The target is a polymerase nucleotidyl transferase domain-containing protein from Pseudomonadota, possibly just one domain of it.

Target sequence: MKKSAADLLNAHLATISEACERFDVQTLGLFGSGATGSFEPGSSDLDFLVTFKPEAARRAFDNFFGLSERLEEILGRKVDLVTAQSIRNPYLRREVEQSLVPVYAANTTEVVG

Starting minibinder: MDERRAEERERRRLEALKARIEAIIRRLERAALFDRQYRRAQRFLLPAFEDDSLDAEGLAEILESFERRFLP

Predicted complex (target, then binder):
Amino acid sequence: MKKSAADLLNAHLATISEACERFDVQTLGLFGSGATGSFEPGSSDLDFLVTFKPEAARRAFDNFFGLSERLEEILGRKVDLVTAQSIRNPYLRREVEQSLVPVYAANTTEVVG
Amino acid sequence: MDERRAEERERRRLEALKARIEAIIRRLERAALFDRQYRRAQRFLLPAFEDDSLDAEGLAEILESFERRFLP
């Protein structure tokens, strides 16, 4: 069976989590071709939906690109980050809603708890 | 200092910062060499440009971060 994006992420979860903590990430989720099984190792970009902790808003630009660069280093391929505020395209919004796979969540208030 | 003068100073600073952001957005749209970087930066910068409630300090931090990252 070919490697999937999920397998790649699972091999690096600890390092990804460290990066998310470093860059003030609240949540990180995979969507698009990586989440839907259309992933081609070596050529496919990985698409992530990210939210950052609200107290880090003044560092948001550095966090956005810093996280992107770190994830590319960890995963060995190009990464596209998308924030909720940047989703202006209804086709992108639908793709995210239909394919989102959670990868990281900060240890913060949860609705159930 | 008069509240009116403080408000005018903040308004002028916001206008200047938004004009700089608009110029950066236009450069990114035109630069085929940076097409991927244009889309990543545009996804981030455009909401800030369109947000009338964002203060000058926040915009300045965003601009400084952009310049530091893309104009080393």

All structures and effects on binding here are a model's predictions, not measured results.

In the starting binder, R40 in helix 2 rests on the target's F65 and hydrogen-bonds to its S68, while E61 in helix 3 only grazes target R58. After the mutations R40Q and E61G, does predicted binding go down?

Yes, it goes down, and no reliable pose emerges. Glutamine lacks arginine's reach and charge, and glycine can loosen a helix, but this round cannot separate the two effects.

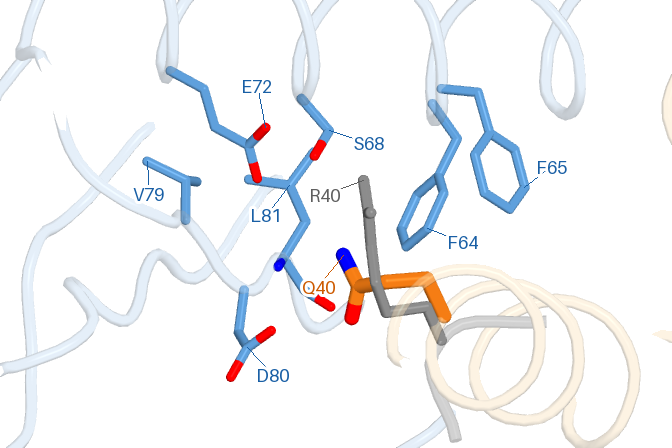
R40Q near target F65 and S68, with the old side chain gray, the new one orange and target residues blue. These views use one predicted model apiece and draw its polar contacts as dashes; the text goes by what most predictions agree on, which may be fewer bonds.

Binder R40 meets target F65 and S68, L46 leans on target R88, and R68 forms a salt bridge with target D62. How would you describe the impact of R40K, L46E and R68Y on binding?

Negative, most likely. The model cannot place this variant with confidence. Lysine keeps the positive charge but offers fewer hydrogen bonds, and tyrosine cannot form a salt bridge. Glutamate might suit target R88, but any such gain is hidden in the overall loss.

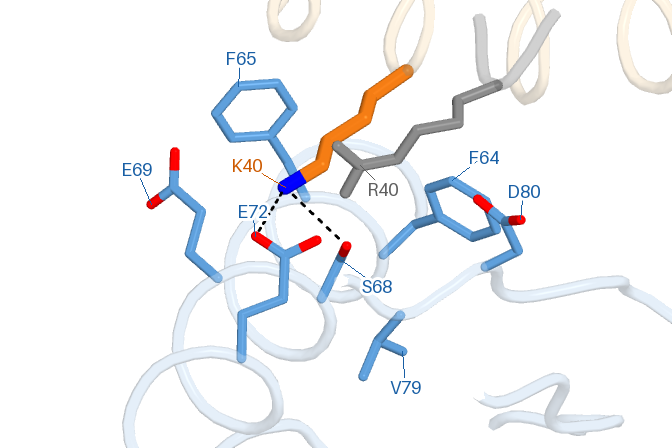
R40K beside target F65, S68 and E72.

Like R40, binder R69 lies against target F65, and it also touches the target's F61 and pairs with its E69. Would swapping the best design so far for the R40S, R69N variant improve binding?

No, the prediction is a setback, with an uncertain pose. Arginine can lay its long stem on an aromatic ring while its tip finds a polar partner. Serine and asparagine may be too short to do both.

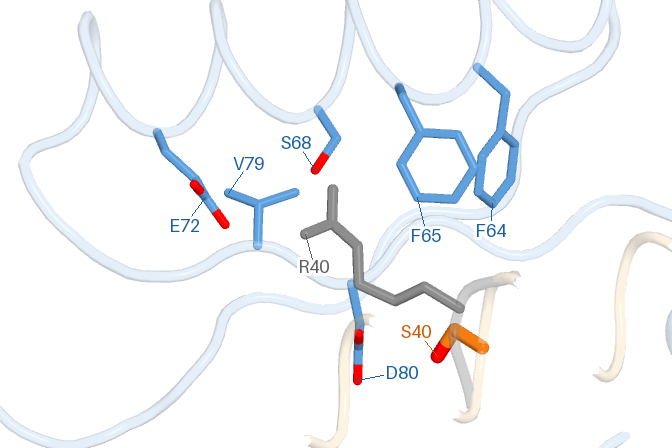
R40S near target F65 and S68, with the variant laid onto the earlier design's pose.

Binder I62, in helix 3, sits against target F61, and R40 still meets target F65 and S68. Is there any binding benefit from R40K with I62V?

None. The pair is a predicted liability and yields no dependable pose. Both mutations are conservative, so this fit may have little margin, although either one could be responsible.

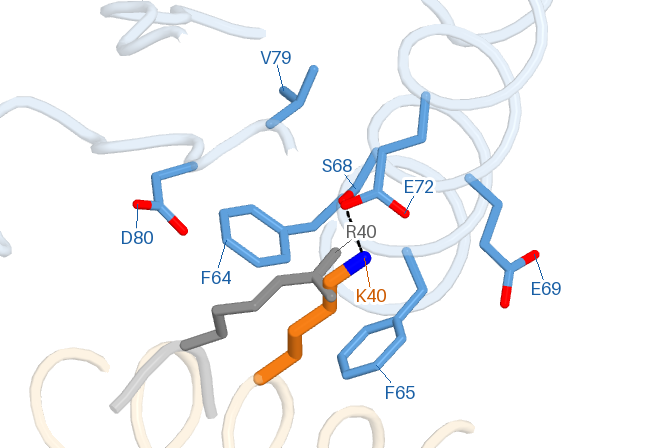
R40K among target F64, F65, S68 and E69.

Binder F44 nestles among target A60, F61 and F64, F70 touches target F61 and F65, and E61 brushes target R58. How does the F44M, E61I, F70N variant bind compared with the best design so far?

It is predicted to bind more weakly, and its placement is unresolved. Removing two rings that face an aromatic patch is a plausible cause: methionine is hydrophobic but flexible, and asparagine is small and polar.

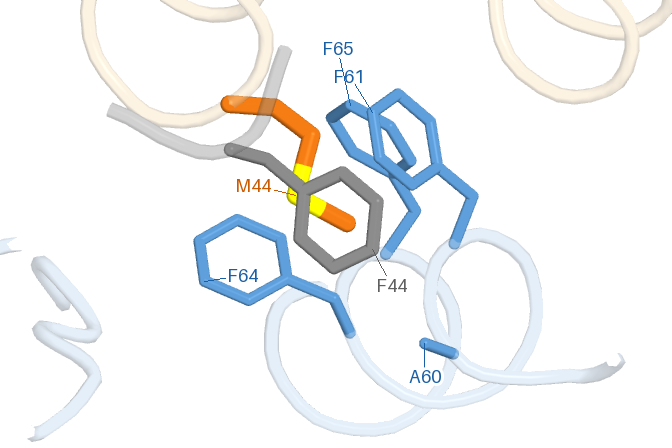
F44M facing target A60, F61, F64 and F65.

Binder R40, F44 and R69 together cover the target's F61, F64 and F65. After R40K, F44Y and R69L, does predicted binding fall?

Yes, it falls, and the model settles on no convincing arrangement. Tyrosine brings a hydroxyl to a greasy surface, and leucine cannot keep the salt bridge to target E69. R40K has now lost with different partners, but has not been tried alone.

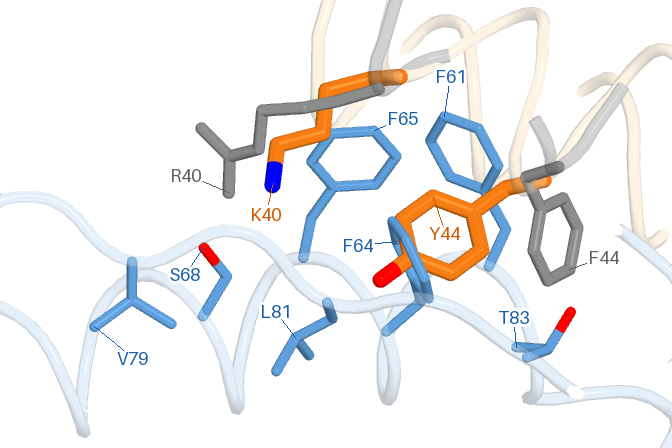
F44Y and R40K near target F61, F64 and F65, with the variant laid onto the earlier design's pose.

Binder E57, in helix 3, lies along target R58 and forms a salt bridge with it, while R40 contacts target F65 and S68. What impact do R40A and E57P have on binding?

Probably a negative one, with no trustworthy pose. Alanine cannot make the side-chain hydrogen bond to target S68, and proline removes the charge facing target R58, so either loss could matter.

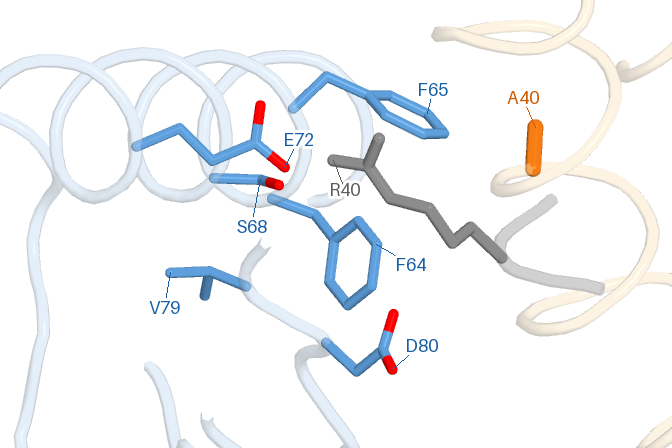
R40A near target F64, F65 and S68.

In helix 2, binder A41 fits against target F65, and R43 skims target D80, L81, V82 and S86. Would the A41P, R43Y variant be an improvement on the best design so far?

No, it is a predicted setback, and where it would sit is unclear. Proline may distort the helix right at a contact, while tyrosine removes a positive charge near target D80.

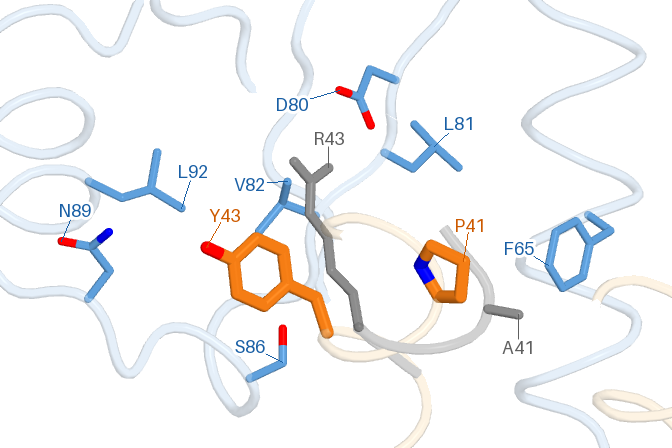
R43Y and A41P with target F65, D80, V82 and S86.

Binder E50 pairs with target R88. S65 touches target F61 and hydrogen-bonds to target D62, and R69 reaches target F61, F65 and E69. Does binding benefit from E50T, S65L and R69A?

No, the model treats them as a liability and gives no firm pose. The new side chains cannot keep those salt bridges or that hydrogen bond, and leucine's extra hydrophobic surface apparently does not compensate.

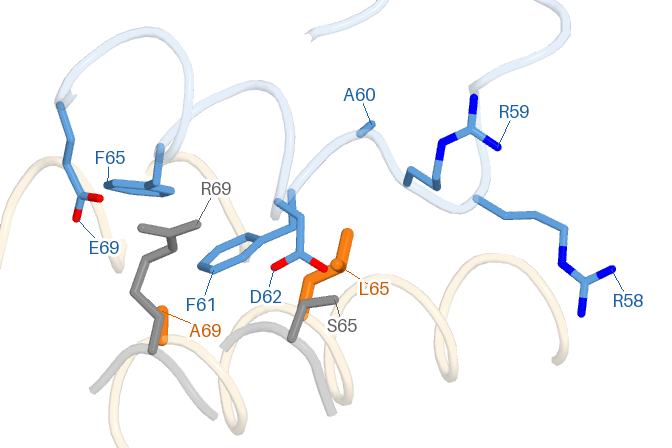
R69A and S65L near target F61, D62, F65 and E69, with the variant laid onto the earlier design's pose.

Binder L46 touches target R88, while R69 and F70 both lie on target F61 and F65, with R69 also bridging to target E69. How does the L46D, R69W, F70L variant compare with the best design so far?

Its expected binding is weaker, and the pose is in doubt. Tryptophan and leucine might seem suited to an aromatic patch, but they change the shape and give up a salt bridge. Aspartate also favors helices less than leucine does.

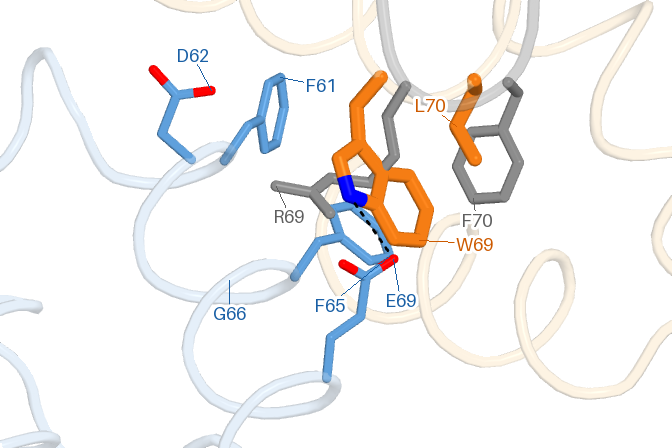
R69W and F70L beside target F61, F65 and E69.

Binder E61 has only slight contact with target R58, and its neighbor I62 rests on target F61. After E61Q and I62V, does predicted binding drop?

Yes, it drops, again without a credible pose. One mutation removes a charge near target R58, and the other trims a carbon beside target F61. I62V has now appeared in two losing pairs, which casts suspicion on it without isolating it.

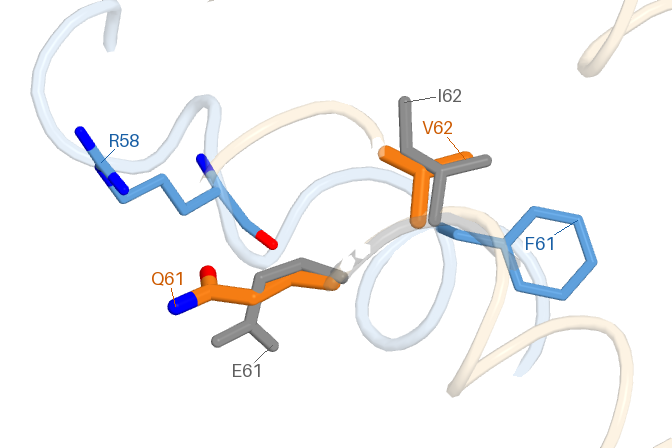
I62V and E61Q near target R58 and F61.

Binder R36 lies against target K78, putting like charges close together, and L45 touches target F61. How would you describe the effect of R36T and L45V on binding?

Most likely negative, and the model is unsure how the chains meet. Any relief from repulsion seems to be outweighed, perhaps because threonine and valine are shorter and, being branched near the backbone, less suited to a helix.

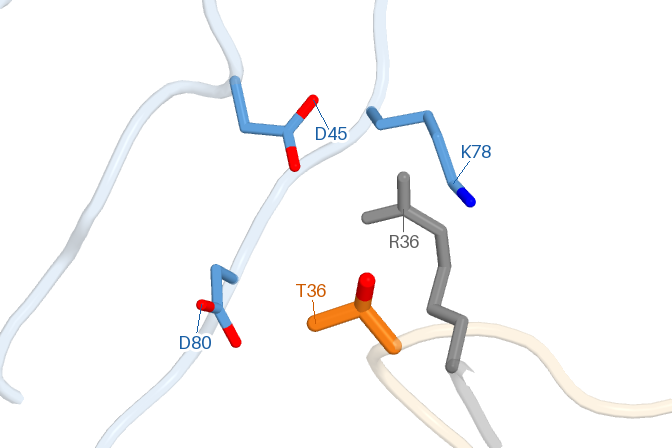
R36T near target D45, K78 and D80.

Binder R9, in helix 1, has no steady target contact. In helix 2, Q37 grazes target F65 and P47 sits against target Q85 and S86. Would switching to the R9E, Q37P, P47G variant improve on the best design so far?

Yes, it is a large predicted improvement, and all three mutations carry forward. Binder E9 stays clear of the target, P37 still grazes target F65, and G47 only brushes target T83, Q85 and S86. Binder R40 gains packing against target F64 and S68 and a hydrogen bond to the backbone of target V79, while L45 and R69 leave target F61.

The mutated side chains add little contact themselves. Removing one proline and adding another may instead let helix 2 sit differently, though no single mutation can be credited.

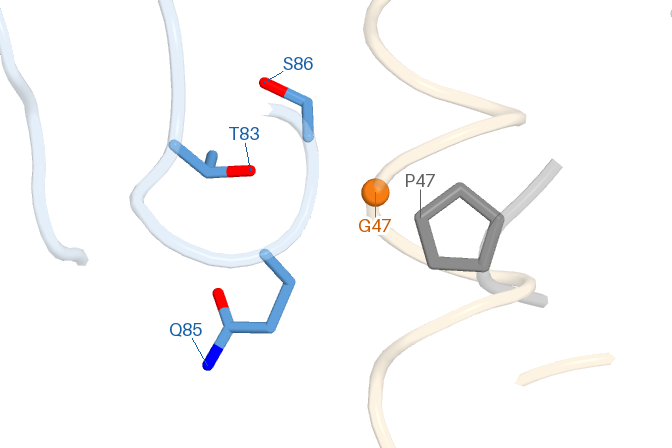
P47G beside target T83, Q85 and S86.

Binder R40 now lies against target F64, F65 and S68, hydrogen-bonds to S68 and the V79 backbone, and forms a salt bridge with target E72. Binder G58, in helix 3, has no steady contact. Is there any binding benefit from R40Q with G58A?

Yes, there is a predicted benefit, and both are kept. Binder Q40 retains only the contact with target F65, but A58 now meets target A57 and R58, and R69 returns to target F61. Alanine may steady the helix while adding a small contact surface. R40Q lost in the first round with another partner and background, so arginine is not essential here, though glutamine need not be the source of the gain.

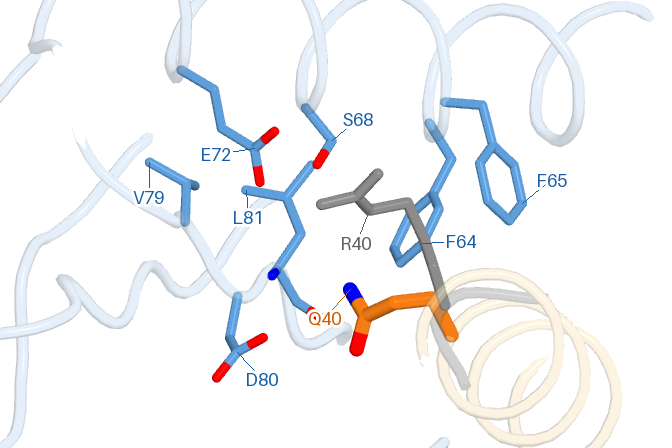
R40Q with target F65, S68, E72 and V79.

In helix 2, binder A48 makes no steady target contact, while E50 lies along target R88 and forms a salt bridge with it. How does the A48V, E50P variant bind compared with the best design so far?

More weakly, according to the prediction. Binder V48 makes no steady contact either, P50 touches target Q85 instead of R88, and R69 loses target F61. The missing salt bridge is a likely cause, and proline may also strain the helix.

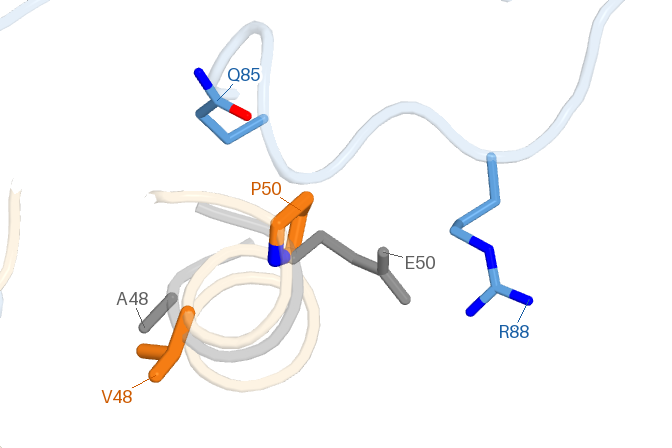
E50P and A48V with target Q85 and R88.

Binder L46 now only skims target Q85, S86 and R88, and E50 holds its salt bridge to R88. After L46E and E50P, does predicted binding go down?

Yes, it goes down sharply. Binder E46 skims the same residues without forming a salt bridge, and P50 hardly reaches target Q85. An acid at position 46 apparently cannot stand in for the one at 50.

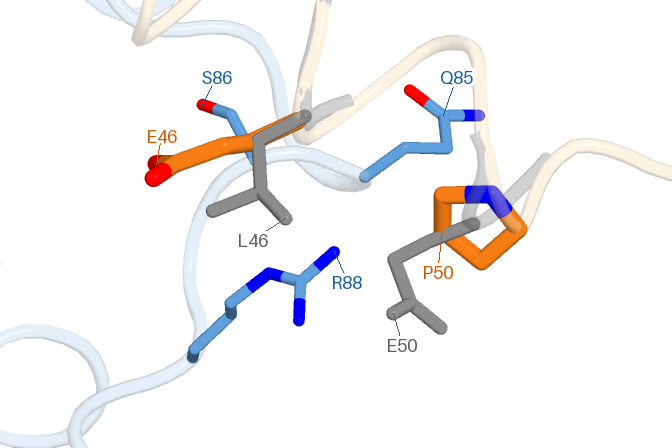
L46E and E50P near target Q85, S86 and R88.

Binder P72, at the end of the chain, has no steady target contact, whereas E50 pairs with target R88. What is the impact of E50P and P72Q on binding?

Strongly negative, most likely. Binder Q72 stays off the target, P50 just brushes target Q85 and R88, and a new hydrogen bond from the backbone of binder L46 to target R88 does not rescue the variant. E50P is common to these three losses, which suggests that the glutamate matters, that proline disrupts this spot, or both.

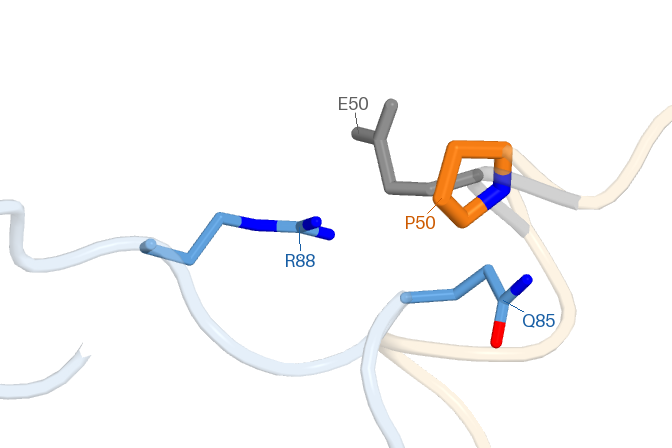
E50P near target Q85 and R88.

Neither binder R5, in helix 1, nor A48, in helix 2, touches the target steadily. Would replacing the best design so far with the R5E, A48V variant improve binding?

Yes, the model predicts an improvement, and both mutations stay. Neither new residue makes steady contact, yet the interface shifts. Binder R39 gains a salt bridge to target D80, Q40 trades target F65 for a hydrogen bond to the L81 backbone, and F44 gains target F65 as A41 leaves F61 and F65.

Direct contacts do not explain this result, which may reflect changes within the binder. A48V's presence here also points toward E50P as the cause of their earlier joint loss.

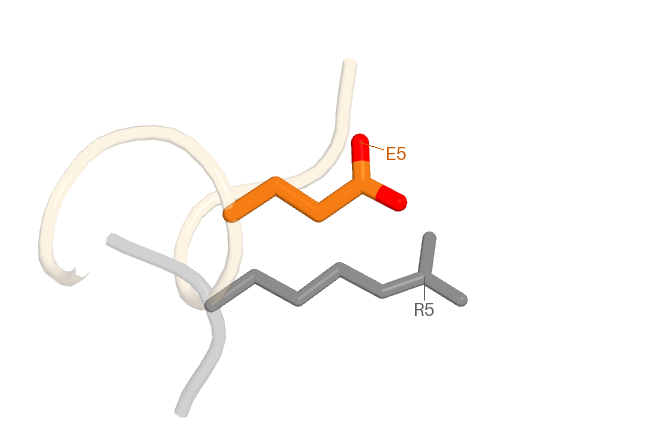
R5E, with no target residue close enough to be drawn.

This is the best design overall. It carries R5E, R9E, Q37P, R40Q, P47G, A48V and G58A, has a confidently modelled interface, and is predicted to bind far better than the start.

Final sequence: MDEREAEEEERRRLEALKARIEAIIRRLERAALFDRPYRQAQRFLLGVFEDDSLDAEALAEILESFERRFLP

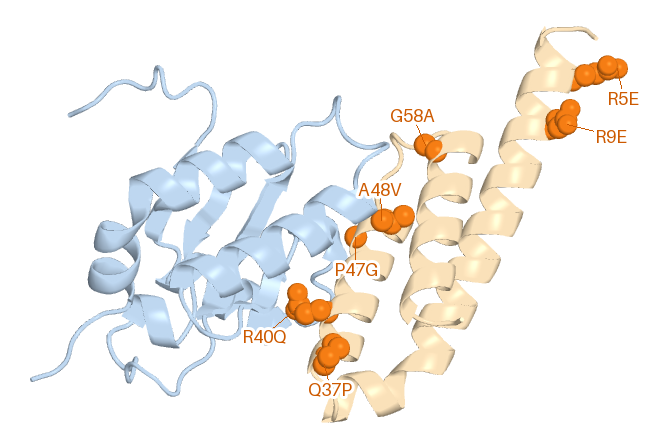
The whole final complex, with the target pale blue, the binder pale orange and side chains that differ from the start as orange spheres.

The predictions favor a binder that covers the target's F61, F64 and F65 with aromatic side chains. Binder F44 touches all three and target A60, F66 meets F61, and F70 meets F65. Binder S65 and the stem of R69 add further cover over target F61.

Around that patch, they favor complementary charges. Binder R36 pairs with target E72 and D80, R39 with D80, and R69 with E69. Among the binder's acids, E50 pairs with target R88, and D55 and E61 with target R58. The target's strand offers backbone hydrogen bonds, at V79 to binder R36 and at L81 to Q40, while R43 lies against target V82. A small alanine at binder position 58 fits beside target R58.

The clearest thing to avoid, by these predictions, is replacing E50 with proline. Variants that change binder F44, R69 or F70, or shorten I62, also fare worse, though only in the starting background and always alongside other mutations. Proline and glycine are not unfavorable everywhere, since P37 and G47 arrive with the largest predicted gain, and positions with little or no target contact are worth exploring for how they may seat the helices.